# Side-chain swaps in a minibinder against a Maf-like protein

The target is a Maf-like protein from Tritrichomonadida.

Target sequence: MPNFFVRKNENSYLLSFMKVILGSSSKWRQNLAKKHLGYDVSLLPADIDEKKVAHEANPKTPQEHTTVIAKAKLEHLLTKVTDPKTIIICCDTIVYFDGNILEKPTDHDDCVNMIKMWSKNGDRTEIYTAVAIGSTEPRIILSAVERADVVMTRDLKDEEIEPYIKESGCIQSSGSVIVESLIDMNAAVIDGDQTVIEGLPISCVKRMIEEIAKKF

Starting binder sequence: MTITAKLRLLSVDEDVPATENGPYATYELVLTRRDGGRVRRIIYIIEVYPNDALEIAENLLDAFEAEA

All structures and outcomes here are predictions, not measurements, and real binding may differ.

## Round 1: I43V + E55L

Q: The binder's Ile43, on its third strand, rests against target Val145 and shares a backbone hydrogen bond with it. Glu55, on the binder's helix, forms a salt bridge with target Lys215. What happens when they become valine and leucine?

A: The design scores below the start, which remains the baseline. Val43 keeps the backbone bond but loses the packing, and Leu55 only grazes Lys215. Either the smaller side chain or the missing charge pair could be responsible.

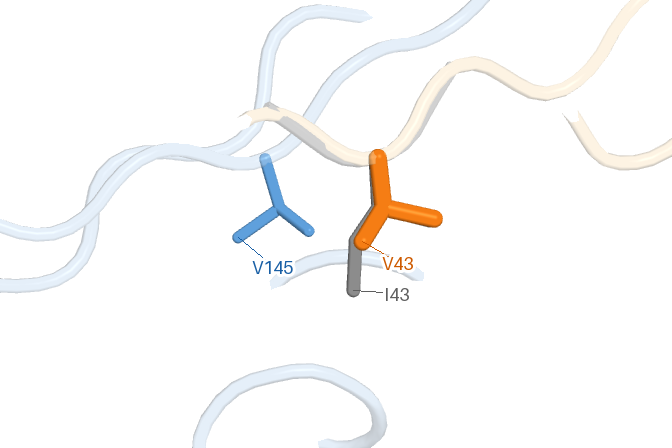
I43V beside target Val145, with the old side chain gray, the new one orange and target residues blue. Each close-up shows one of several predicted models, with close polar atoms joined by dashes; only those that persist from model to model count as bonds in the text.

## Round 2: V48I + E58R

Q: Binder Val48, on the third strand, leans on target Ile140, while Glu58 on the binder's helix has no lasting target contact. How do isoleucine and arginine fare in their places?

A: Predicted affinity is higher, and both swaps enter the baseline. Ile48 still meets Ile140, and Arg58 finds no steady partner. An extra methyl group may fill out the hydrophobic contact, though its effect cannot be separated from the charge reversal.

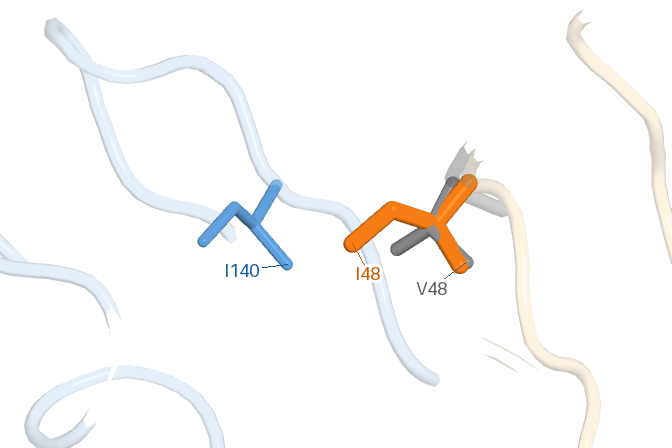
V48I next to target Ile140.

## Round 3: I56S + A63G

Q: On the binder's helix, Ile56 lies against target Glu211, and Ala63 against target Arg207. What comes of serine and glycine here?

A: The modelled interface deteriorates, so the baseline stands. Ser56 hydrogen-bonds to Glu211, which binder Leu60 now also contacts, but Gly63 hardly reaches Arg207. The new bond probably does not repay the lost packing, and glycine may also loosen the helix.

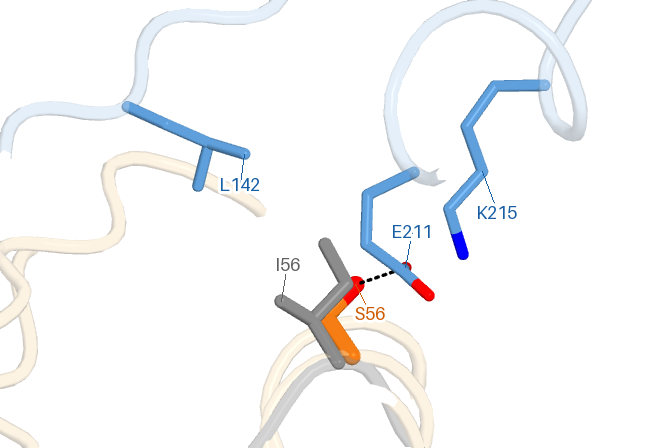
I56S with target Leu142, Glu211 and Lys215.

## Round 4: E47Q + D52G

Q: Glu47, on the binder's third strand, pairs its charge with target Lys71 and its backbone with target Ile141. Asp52, on the binder's helix, presses against target Lys215 in a salt bridge. What if they become glutamine and glycine?

A: Predicted binding is weaker, and neither swap is kept. Both salt bridges disappear, although Gln47 holds its backbone bond and rests on Ile141. Gly52 scarcely touches Lys215, which now meets binder Ile48 and Ile56. Lost charge pairing is a plausible cause, but this round cannot say which site matters.

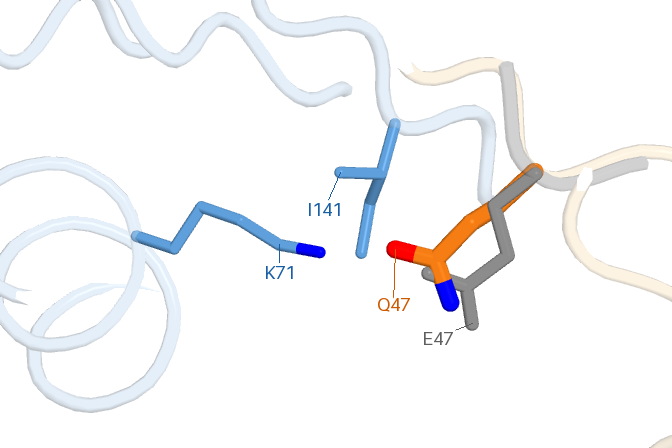
E47Q near target Lys71 and Ile141.

## Round 5: Y44S

Q: Tyr44, on the binder's third strand, nestles against target Ala144 and Met208. How does serine compare?

A: It scores far below the baseline and is dropped. Ser44 merely brushes target Ser143 and Ala144, and binder Ile43 loses its packing against target Val145. The aromatic ring appears to fill the space between a target strand and helix, which serine is too small to span.

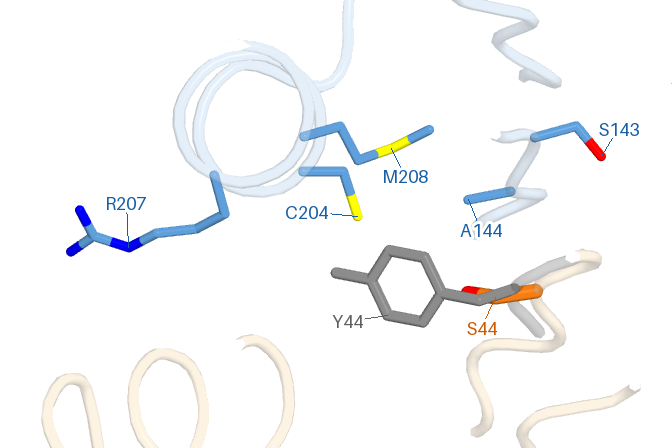
Y44S among target Ser143, Ala144, Cys204, Arg207 and Met208.

## Round 6: I45Q

Q: Binder Ile45, on the same strand, makes a backbone hydrogen bond with target Ser143. What does glutamine do here?

A: The swap is computed to be favorable and joins the baseline. Gln45 retains the backbone bond and adds a hydrogen bond to target Lys71. Its amide suits the lysine's charged tip, which likely explains the gain, even though binder Glu47 now sits near the like charge of target Glu75.

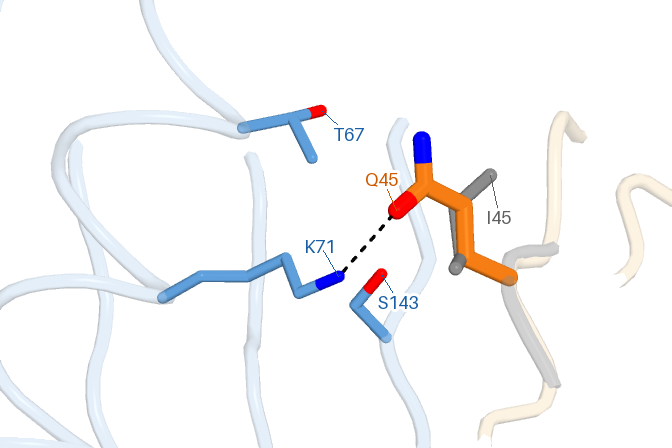
I45Q with target Thr67, Lys71 and Ser143.

## Round 7: T26D + I42F

Q: Thr26, on the binder's second strand, skims target Lys71. Ile42, on its third, sits against target Glu146 and Cys204. What follows from aspartate and phenylalanine?

A: Predicted affinity is much lower, and the baseline stays. Asp26 has no stable contact. Phe42 adds target Ala144 to its neighbors, but binder Arg40 loses salt bridges to target Glu146 and Asp193 and a hydrogen bond to target Ser203. Those losses may outweigh the contacts gained, and either swap could contribute.

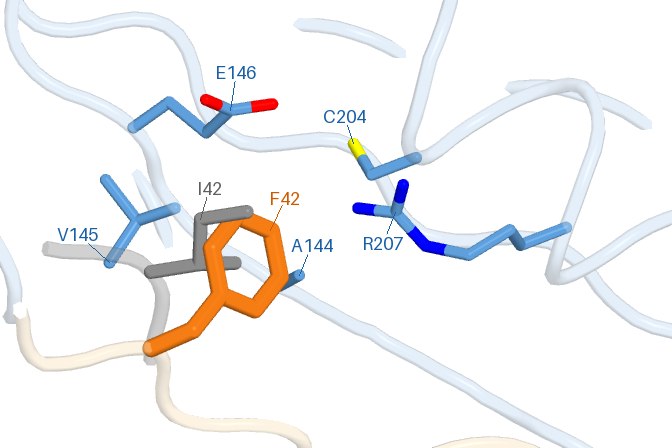
I42F amid target Ala144, Val145, Glu146, Cys204 and Arg207.

## Round 8: R41Q + E47S + P50E

Q: On the binder's third strand, Arg41 lightly touches target Val145, Glu146 and Arg147, while binder Glu47 contacts target Ile141 and lies near target Glu75. Pro50, in the binder's helix, has no steady partner. What about glutamine, serine and glutamate, respectively?

A: The modelled interface improves, and all three are carried forward. Ser47 keeps the backbone bond and packing with Ile141, Gln41 makes only glancing contacts, and Glu50 makes no lasting ones. Relief of repulsion from Glu75 may help, but no swap is isolated. Elsewhere, binder Tyr24 and Ile56 gain contacts, while binder Arg40 and Glu67 lose salt bridges to target Asp193 and Arg207.

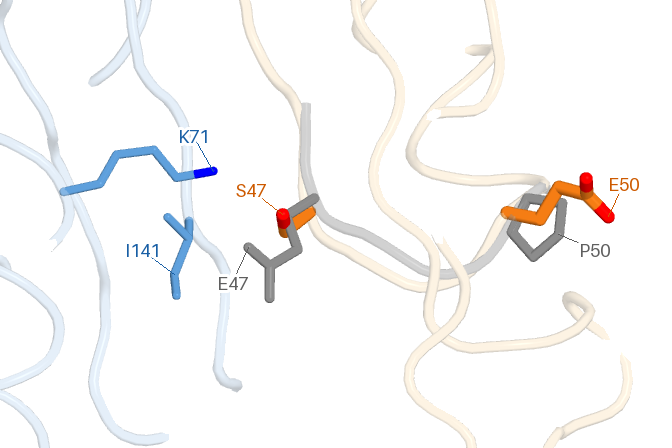
E47S and P50E, with target Lys71 and Ile141.

## Round 9: Y24Q

Q: Tyr24, on the binder's second strand, lies along target Arg139 and hydrogen-bonds to its backbone. What is the effect of glutamine?

A: Predicted binding is about the same, and the baseline keeps tyrosine. Gln24 has no steady target contact, suggesting that this site contributes little. There may also be compensation at target Arg207, which regains its salt bridge with binder Glu67 while losing binder Leu60.

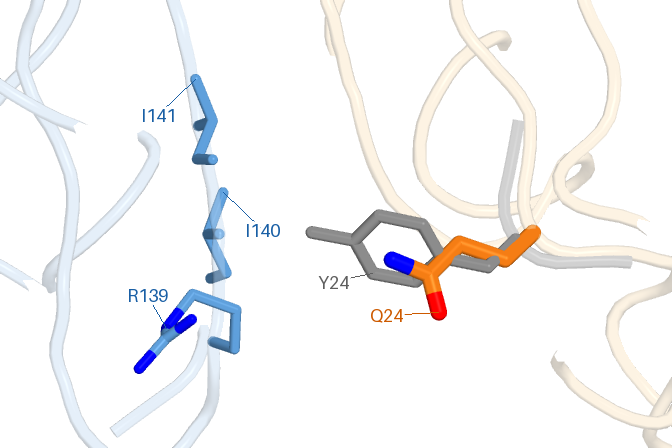
Y24Q beside target Arg139, Ile140 and Ile141.

## Round 10: I42F

Q: Binder Ile42 still rests against target Glu146 and Cys204. How does phenylalanine fare at this strand position on its own?

A: It is computed to be unfavorable and is set aside. Phe42 meets the same residues, and salt bridges even return elsewhere, so the contacts do not explain the result. Together with round 7, it suggests that a compact, branched side chain fits better than this ring.

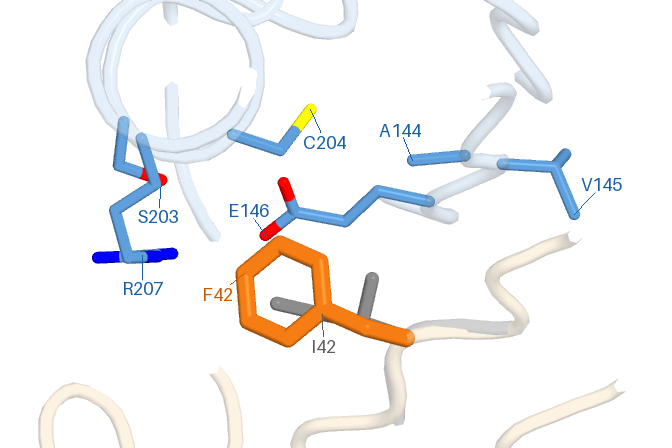
I42F with target residues including Glu146, Ser203 and Cys204.

## Round 11: S47T

Q: Ser47, on the binder's third strand, touches target Ile141 and bonds to its backbone. What happens with threonine?

A: The design scores about level with the baseline, so serine stays. Thr47 reproduces both interactions. Its added methyl finds no new partner, consistent with a position that works mainly through its backbone.

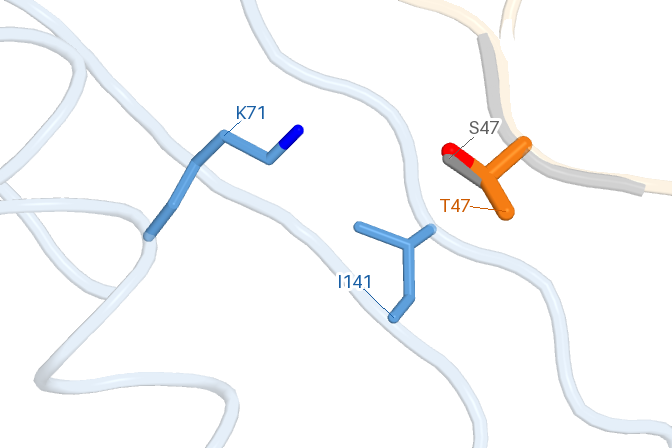
S47T near target Lys71 and Ile141.

## Round 12: N59S

Q: Asn59, on the binder's helix, both leans on target Glu211 and hydrogen-bonds to it. How does serine do?

A: Predicted affinity is essentially unchanged, and the baseline holds. Ser59 gives up the packing but preserves the bond, so a small hydrogen-bond donor seems sufficient opposite this carboxylate.

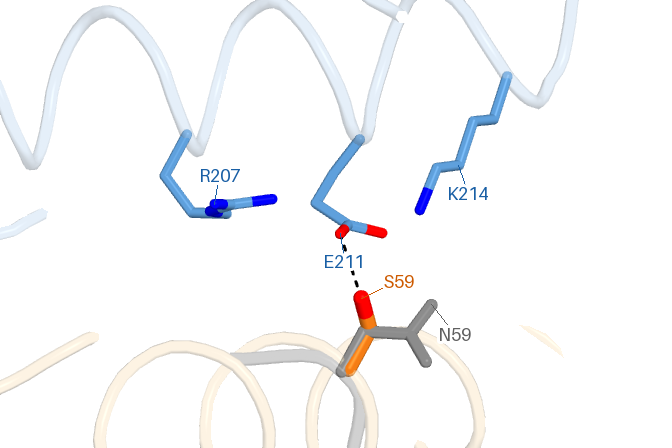
N59S with target Arg207, Glu211 and Lys214.

## Round 13: I56L

Q: Ile56, on the binder's helix, now fits against target Glu211 and Lys215. What does its isomer leucine bring?

A: Predicted binding weakens, and isoleucine is retained. Leu56 still meets Glu211 but trades Lys215 for target Leu142. Since both side chains are hydrophobic and equal in size, the position of the branch probably matters.

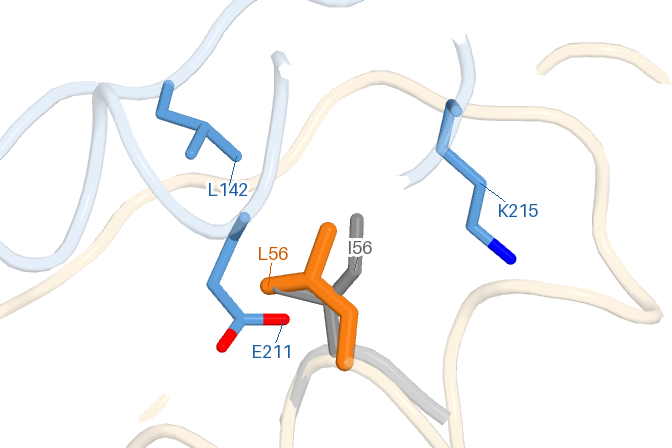
I56L among target Leu142, Glu211 and Lys215.

## Round 14: D52T + I56N

Q: Binder Asp52 forms a salt bridge with target Lys215, and Ile56, a helical turn away, contacts that lysine and target Glu211. What results from threonine and asparagine?

A: The modelled interface deteriorates sharply, and both swaps are discarded. Thr52 only skims Lys215, while Asn56 hydrogen-bonds to Glu211 without the former packing. Releasing the lysine from both positions at once may explain the size of the drop.

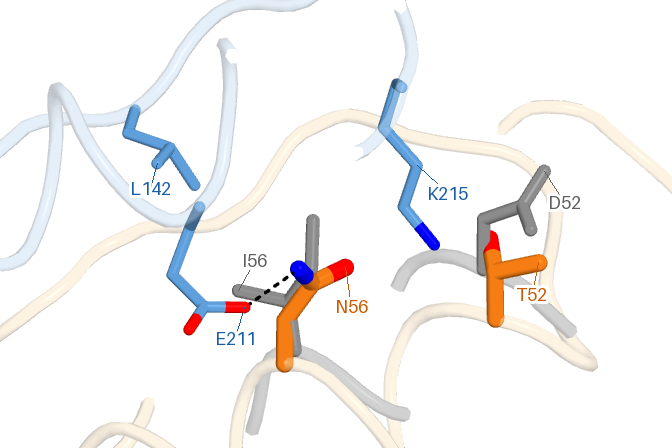
I56N and D52T with target Leu142, Glu211 and Lys215.

## Round 15: R38H + Q45L + D52Y

Q: On the binder's third strand, Arg38 grazes target Asp191 and Gly192, and binder Gln45 hydrogen-bonds to target Lys71. Asp52, on the binder's helix, pairs with target Lys215. What if they become histidine, leucine and tyrosine?

A: The combination scores below the baseline and is not adopted. His38 gains a hydrogen bond to Asp191. Leu45 and Tyr52 lie against their lysines without the former polar bonds, and binder Ile56 loses Lys215. The lysines may prefer polar or acidic partners, though no single swap can be blamed.

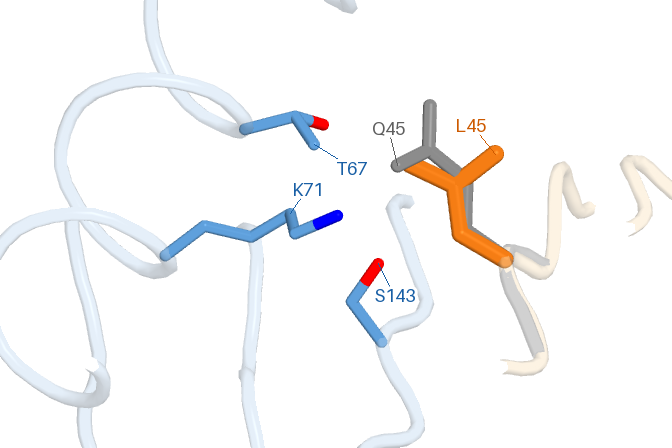
Q45L beside target Thr67, Lys71 and Ser143.

## The final design: R41Q + I45Q + E47S + V48I + P50E + E58R

The best design is the baseline from round 8. It scores far above the start, and its interface is predicted with confidence.

Final binder sequence: MTITAKLRLLSVDEDVPATENGPYATYELVLTRRDGGRVRQIIYQISIYENDALEIARNLLDAFEAEA

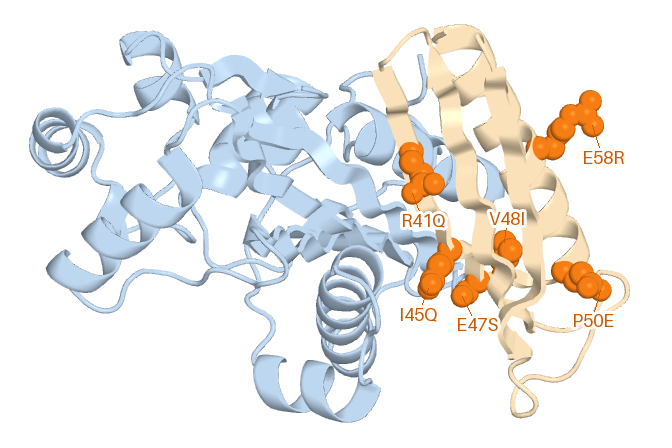
The final complex, with the target pale blue, the binder pale orange and changed side chains as orange spheres.

## What this target wants from a binder

The predictions favor a strand whose backbone at binder positions 43, 45 and 47 pairs with target Val145, Ser143 and Ile141. Along it, they favor the bulky Tyr44, isoleucine over phenylalanine at 42, and a hydrogen-bond acceptor at 45 for target Lys71. Binder isoleucines 43, 46 and 48 supply further packing, and serine or threonine serves at 47.

On the binder's helix, the predictions favor Ile56 against target Glu211 and Lys215. Acidic residues at 52 and 55 probably help hold that lysine, although both are tested only alongside other swaps. Binder positions 24 and 59 tolerate the smaller polar residues tried.

The modelled results argue against shrinking binder Tyr44, reshaping Ile42 or Ile56, and giving up salt bridges to target Lys215. A new hydrogen bond looks most useful when it costs no existing packing.